The site on this target, a putative PKNOX2-like homeobox protein from Penaeus (possibly just one domain of it), posed a problem of mixed chemistry. Acidic and basic side chains sat among hydrophobic ones on a mostly helical surface, so an antibody Fv had to cover the greasy patches while giving the charges partners. The structures and binding effects described here, however plausible, were computed and not measured.

Target: MNASLSASDSRRRTHQHPREAIEVLTAWLTEHRDHPYPDDDQKASLVRRTGLSTQQVGHWFTNARRRLLPKLRADLTKE

Starting Fv: VH: QVQLQQSGTELKKPGASVKISCKATGYTFLIFNTEWIKQRPGHGLEWIGEILVLYDQINYNENFKGKATFTANTSSNTVYMQLSSLTSEDSAVYYCARSALIDPETYWGQGTLVTVSA VL: DIVMTQSQKFMSTSVGDRVSVTCKASQNVNNYFAWYQEKPGQSPKTLIYSISTRASGVPDRFTGSASGTDFTLTITNVQSEDLAEYFCQQYDSLPYTFGGGTKLEIK

Backbone model:
């Protein structure tokens, strides 16, 4: 996980901290909660931002849609 | 605007317990963590621990295991810290703070003074 | 636990001066390092995070830098409102830890 991302004006480059990677994925899930399925370009961006593999990102979303998304939706509807 | 509003000053006797609330507004409650920090004069700042409500995870500083207990009410965007078996060493200002590694600009509550005296 | 050491507990300076507050981490904390400012009667606020990124509303006279595990907060053109206690923090490894603080007095 040593790659850098500098061209998109998004935050800092690929990082080594697994907890921060999970937070990136969670933020994406929250923002896209109405259609929580990243397309190929979105998944590639998440792979670069997190340093996780494509398989790891896909697996994370499969689990998160089941376990995290209901909590996020409930939280956001009271806003 | 990001705001963490804490409950008011507590005056307690040794052996009692106290529960401090921290109500979050101005941000998506579940995607940020809530931390608790203790401040005593002459002792600086001590990290007590954090609650990651979305993930059902709590991390305590070992020095505060058995002393501090975190809970949350997601319907009211409120986190609580209970301190048990109070002693004079627990007299301090306690802060809650919102944090995340992807957005590390931590925002602090206004603090809650707890005074423990006979 | 990672020990964060601020060797100077007190510093005195004058308006317009340049001052540096230092902090040493007992091991590598990568970029997971912050400075906080606590003014009298106020709660702490984030001054700098990720070693050198200024938090919202922080003037550019505050800068953060690092050399290995040695971290520096530099304040140029010190203003009277900079009267505060400054704390460093690592947030790389649990438990997160703070330095002991440096109280800056403005003459």
């Amino acid at each position: 996980m040593n790659a850098s991302l500098s061209a998109s004006d998004s935050r800092r480059r690929t990082h080594q901290h697994p907890r921060e990677a999970i937070e990136v994925l969670t933020a994406w899930l929250t923002e896209h909660r109405d259609h929580p399925y990243p397309d190929d370009d979105q998944k590639a961006s998440l792979v670069r931002r997190t340093g996780l593999s494509t398989q790891q990102v896909g697996h994370w979303f499969t689990n998160a849609r089941r376990r995290l998304l209901p909590k996020l939706r409930a939280d956001l509807t009271k806003e | 605007q990001v705001q963490l509003q804490q409950s008011g000053t507590e005056l307690k006797k040794p052996g009692a317990s106290v529960k401090i609330s921290c109500k979050a507004t101005g941000y998506t409650f579940l995607i940020f963590n809530t931390e608790w920090i203790k401040q005593r004069p002459g002792h600086g700042l001590e990290w007590i621990g954090e609650i990651l409500v979305l993930y059902d995870q709590i991390n305590y500083n070992e020095n505060f295991k058995g002393k501090a207990t975190f809970t949350a009410n997601t319907s009211s965007n409120t986190v609580y810290m209970q301190l048990s078996s109070l002693t004079s060493e627990d007299s301090a200002v306690y802060y809650c703070a919102r944090s995340a590694l992807i957005d590390p600009e931590t925002y602090w509550g206004q603090g809650t003074l707890v005074t423990v005296s006979a | 636990d990672i020990v964060m050491t601020q060797s100077q507990k007190f510093m005195s300076t004058s308006v317009g001066d340049r001052v540096s507050v230092t902090c040493k981490a007992s091991q590598n904390v990568n970029n997971y390092f912050a400075w906080y400012q606590e003014k009298p009667g106020q709660s702490p606020k984030t001054l700098i995070y990720s070693i050198s990124t200024r938090a919202s509303g922080v003037p550019d006279r505050f800068t953060g830098s690092a050399s290995g595990t040695d971290f520096t907060l530099t304040i140029t053109n010190v203003q009277s409102e900079d009267l505060a206690e400054y704390f460093c923090q690592q947030y790389d490894s649990l438990p997160y830890t703070f330095g002991g603080g440096t109280k800056l007095e403005i003459k």

Numbering is sequential along each chain. Binder residues are marked heavy or light, and unmarked ones belong to the target.

In the starting model, heavy L30, L54 and Y55 together covered the patch around target L68, K71 and L72, while heavy L101 and I102 lay against the stretch from H17 to V24. Salt bridges joined heavy E50 to R19 and heavy D56 to K71. Each design was built on the running best, initially this Fv.

The first design tested heavy L101V in CDR-H3; the binder was predicted to perform like the running best, and the edit was not kept. Valine preserved leucine's packing against H17, R19 and E20 and its backbone hydrogen bond to E23. Nearby, light Y96 switched its hydrogen bond from R19 to H17. A shorter hydrophobic side chain apparently sufficed.

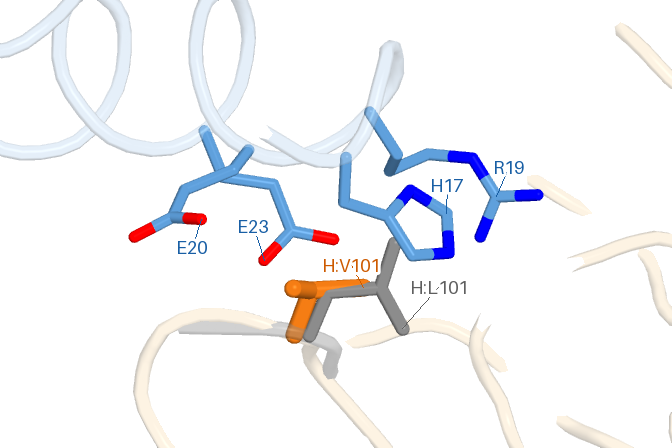
Heavy L101V beside H17, R19, E20 and E23, with the old side chain gray, the new one orange and target residues blue. In every panel, a dashed line is a polar contact in that particular model; some don't hold up in repeat predictions, and the text doesn't count them.

All told, the variant with heavy T28L, N33M and I102K plus light Y96L was predicted to bind far more weakly, and was dropped. It had no reliable pose. Heavy I102 had rested on E20, E23 and V24, and lysine may have suited that spot poorly despite the nearby acids. Light Y96L also removed the hydroxyl available to R19. No single edit could be blamed.

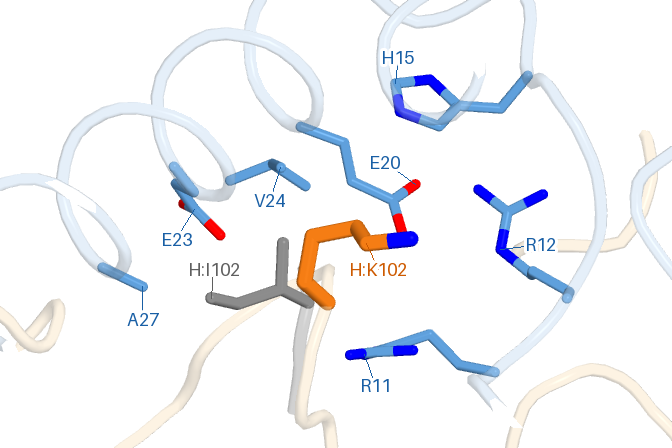
Heavy I102K, overlaid on the earlier pose, near E20, E23, V24 and A27.

Heavy L101G was expected to leave the binder far less able to bind, and was discarded. No convincing complex emerged. Since valine had been tolerated, glycine probably removed too much of the packing against H17, R19 and E20, or made CDR-H3 too flexible.

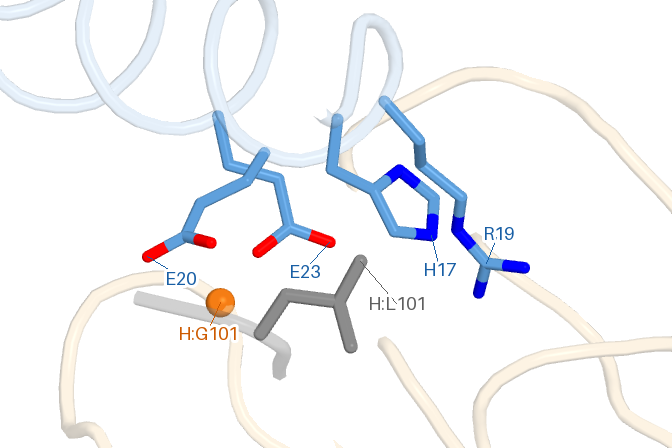
Heavy L101G, overlaid on the earlier pose, with H17, R19, E20 and E23.

The binder bearing heavy V53R in CDR-H2 fell far below the running best in predicted binding, so valine stayed. Both residues only grazed K71, but the pose shifted and neighboring heavy L54 lost its packing on that lysine. A bulky positive side chain close to K71 may have displaced the loop.

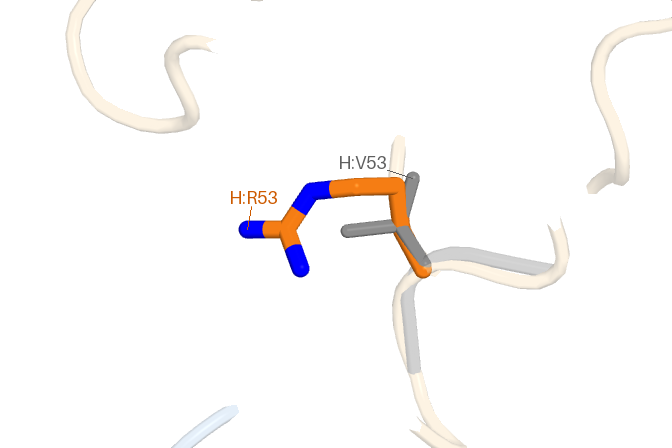
Close-up of heavy V53R.

The heavy I31V variant, edited in CDR-H1, was judged likely to bind far less avidly than the running best, and was set aside. Isoleucine had brushed T30 and L72, whereas valine made no lasting contact, and the pose moved. Those faint contacts hardly explained so large a cost for one methylene group.

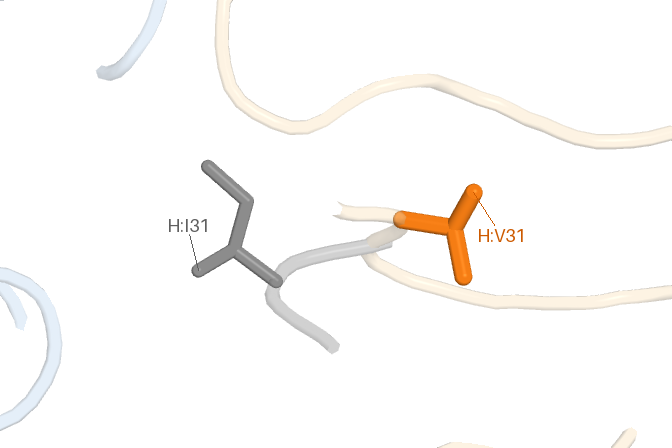
Heavy I31V, with the old binder overlaid on the new pose.

The next design paired heavy F29L with heavy L54I; it was computed to underperform the running best badly and was not kept. Its placement on the target was uncertain. Heavy L54 had nestled against L68, K71 and L72, where a beta-branched isomer might fit poorly. Heavy F29 had scarcely reached D75, but may have supported CDR-H1 from within.

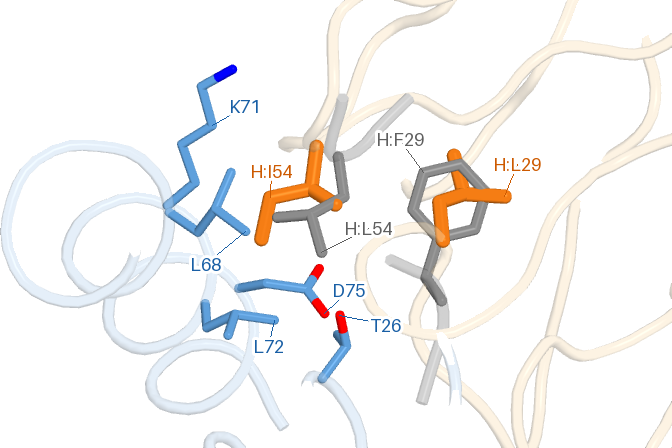
Heavy L54I and F29L, overlaid on the earlier pose, near L68, K71, L72 and D75.

Taken together, heavy Y27R, E50D and Y55F with light D92N gave far weaker predicted binding, and none was retained. Without a trustworthy pose, only the old contacts offered clues. Heavy Y55F removed the hydroxyl available to T26, and heavy E50D shortened the acid that reached R19. Light D92 had bonded to H17 through its backbone, and heavy Y27 had made no stable contact, so their parts were harder to guess.

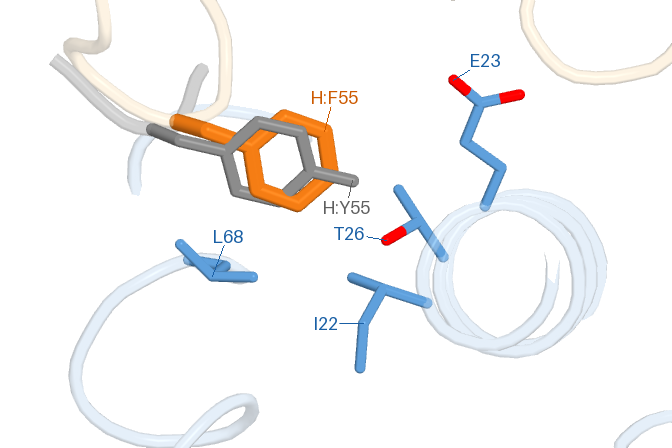
Heavy Y55F, overlaid on the earlier pose, with I22, E23, T26 and L68.

Heavy T28V with heavy D56S was expected to leave the binder about as able to bind as before, so the running best stood. In CDR-H1, threonine had only skimmed D75 and L76, while valine packed against L76. In CDR-H2, serine reduced the K71 salt bridge to a hydrogen bond. A gain and a loss may have cancelled, or neither mattered much.

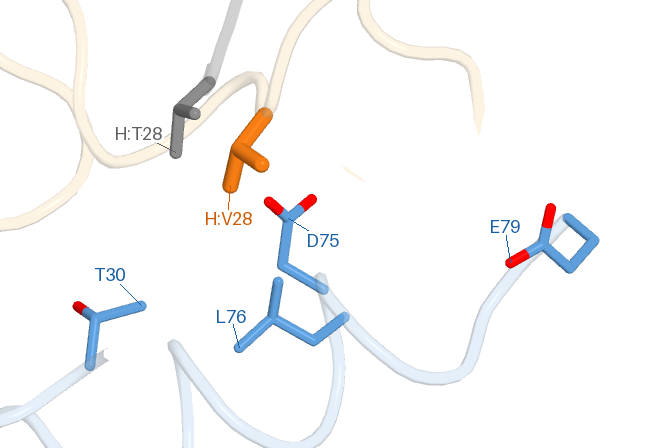
Heavy T28V with T30, D75, L76 and E79.

The binder bearing heavy L30V and A100I plus light N31M and Y32F greatly underperformed the running best in the prediction, and was dropped. It could not be placed with confidence. Heavy L30V shortened a side chain that had lain across K71, L72 and D75, and light Y32F removed the hydroxyl that could bond to E20. Either might have hurt, as might the other edits, although heavy A100 had only grazed E23 and light N31 had lacked a steady partner.

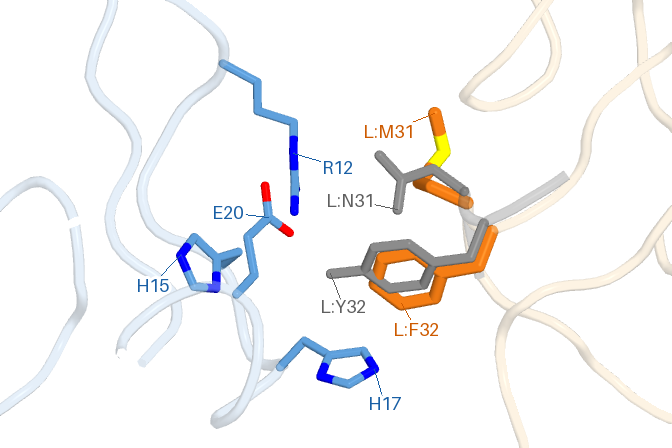
Light Y32F and N31M, overlaid on the earlier pose, near R12, H15, H17 and E20.

Light N31I alone, in CDR-L1, was modelled as binding far less avidly than the running best, and asparagine stayed. No dependable pose was found, and the contacts did not explain why, since the asparagine had held none consistently. It may have shaped the loop presenting light Y32, which would also cast suspicion on the earlier methionine.

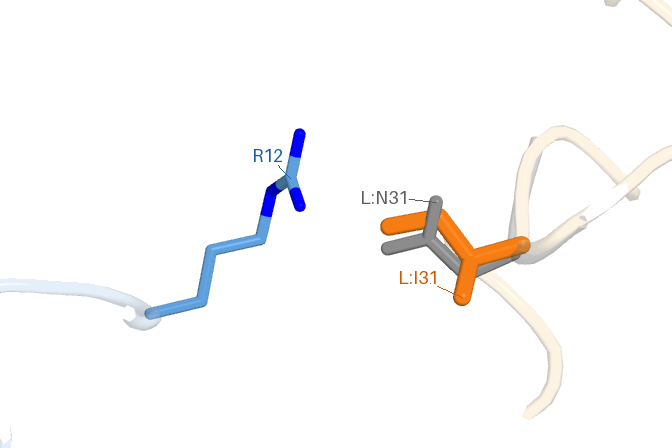
Light N31I, overlaid on the earlier pose, near R12.

Heavy T28I was assessed next; the binder was predicted to outperform the running best and took its place. Isoleucine packed against L76, which threonine had barely reached, plausibly giving that leucine a better hydrophobic partner. Valine had made the same contact, but both it and leucine had come with other edits that could have masked a benefit.

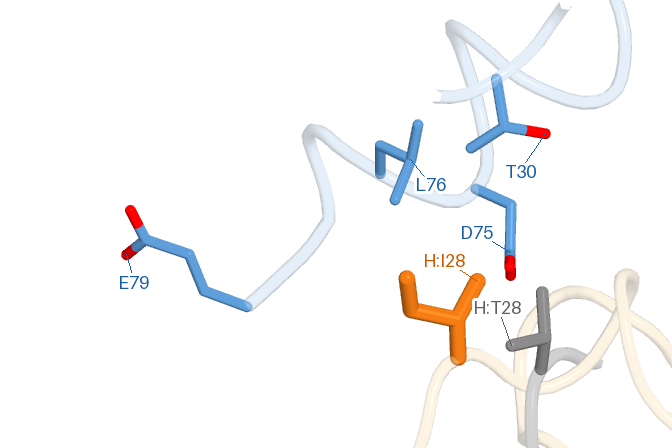
Heavy T28I with T30, D75, L76 and E79.

All told, adding heavy I102L with light D92E, L94F and Y96A made predicted binding far weaker, and these edits were discarded. The binding mode was unresolved. Leucine may have fitted E20, E23 and V24 less well than isoleucine. Alternatively, the edits may have distorted CDR-L3, even though light L94 and Y96 only brushed R19 in the running best.

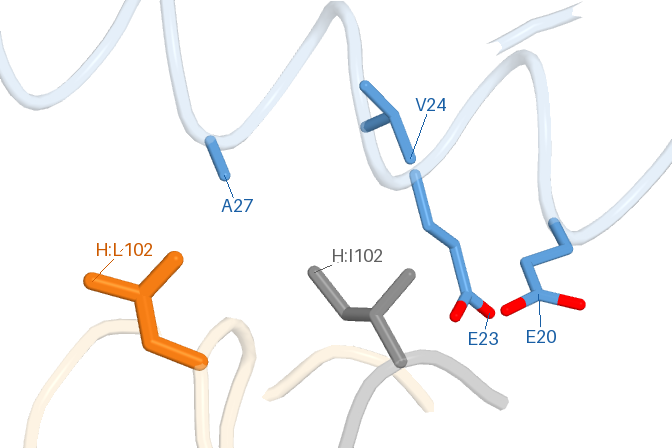
Heavy I102L, overlaid on the earlier pose, with E20, E23, V24 and A27.

Heavy N33R with light S93L was expected to leave the binder better able to bind, and both were carried forward. In CDR-H1, asparagine's hydrogen bond to E23 became a salt bridge. The arginine also lay against R19 and hydrogen-bonded to its backbone, which may have offset the closeness of two positive charges. Light L93 just reached R13, where serine had made no regular contact.

Elsewhere, heavy I31 settled onto T26 and T30 and light D92 gained a salt bridge to R13, while heavy L30 lost a backbone hydrogen bond to D75. The arginine offered an appealing explanation, but was never tested alone.

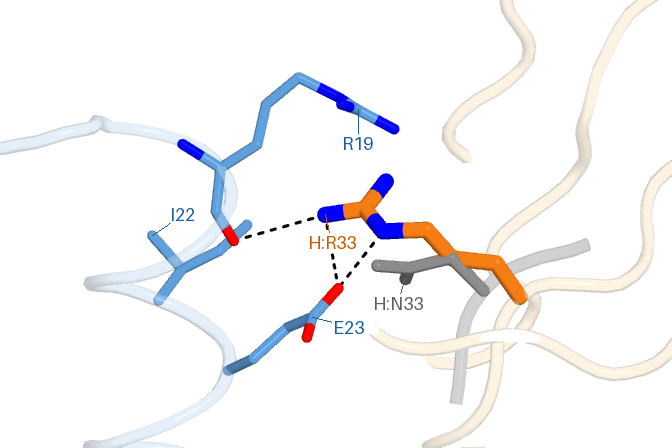
Heavy N33R with R19, I22 and E23.

The binder bearing heavy L101Y performed like the running best in the prediction, so leucine remained. Tyrosine kept the contacts with R19, E20 and E23 and added packing and a hydrogen bond to H17. However, the pose shifted: heavy I31 left T30, heavy R33 lost its bond to the R19 backbone, and light Y32 traded its E20 hydrogen bond for one to the H17 backbone. The changes seemed to balance.

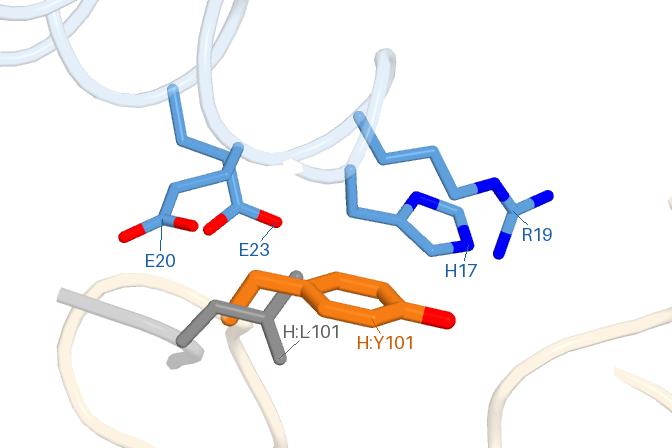
Heavy L101Y with H17, R19, E20 and E23.

The variant combining heavy V53A, N59T and A100S with light N30G was predicted to bind more avidly than the running best, and replaced it. Heavy S100 hydrogen-bonded to E23, which alanine had merely grazed. Heavy A53 gained a backbone hydrogen bond to K71, perhaps because a small side chain let the loop approach as valine and arginine had not. Heavy T59 gave up a faint contact with R19, light G30 brushed R12 where asparagine had brushed R13, and light D92 lost its R13 salt bridge. The credit belonged to the edits as a group.

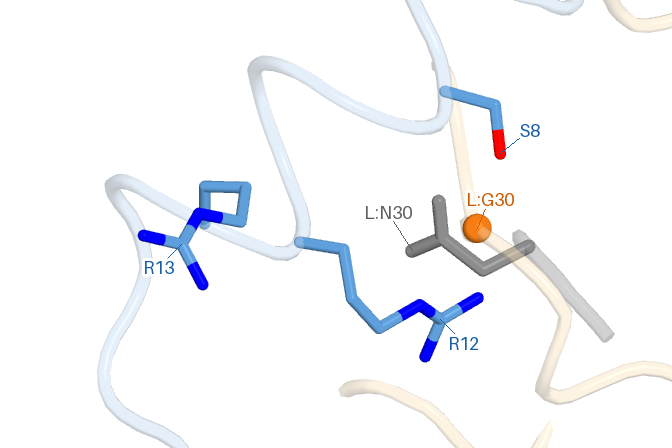
Light N30G with S8, R12 and R13.

That design was the best overall, with a confidently modelled interface and far better predicted binding than the start. It carried heavy T28I, N33R, V53A, N59T and A100S, plus light N30G and S93L.

Final Fv: VH: QVQLQQSGTELKKPGASVKISCKATGYIFLIFRTEWIKQRPGHGLEWIGEILALYDQITYNENFKGKATFTANTSSNTVYMQLSSLTSEDSAVYYCARSSLIDPETYWGQGTLVTVSA VL: DIVMTQSQKFMSTSVGDRVSVTCKASQNVGNYFAWYQEKPGQSPKTLIYSISTRASGVPDRFTGSASGTDFTLTITNVQSEDLAEYFCQQYDLLPYTFGGGTKLEIK

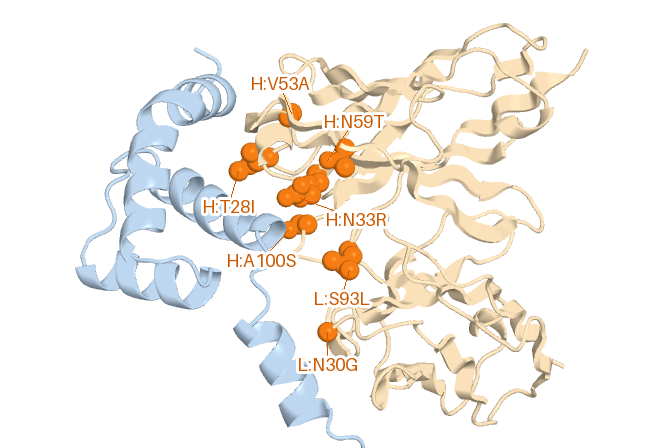
The final complex, with the target pale blue, the binder pale orange and side chains that differ from the start as orange spheres.

The predictions favored hydrophobic cover for the target from L68 to L76, supplied by heavy I28, L30, L54 and Y55, with heavy I31 against T26 and T30. Of these, isoleucine at heavy 28 was the one gain isolated by a single edit. Around E23, they favored a positive charge and a small hydrogen-bond donor, heavy R33 and S100, though each arrived with other edits. Beside them, heavy I102 supplied hydrophobic packing, and heavy 101 needed a side chain that could pack, with valine and tyrosine each matching leucine. The acids heavy E50 and D56 paired with R19 and K71, while light Y32 and Y96 hydrogen-bonded to E20 and R19.

The clearest things to avoid were glycine at heavy 101, arginine at heavy 53, valine at heavy 31 and isoleucine at light 31. Combinations that altered heavy L30, L54, Y55 or I102 also fared badly in the predictions. Neither a conservative swap nor a position with little target contact guaranteed a harmless edit.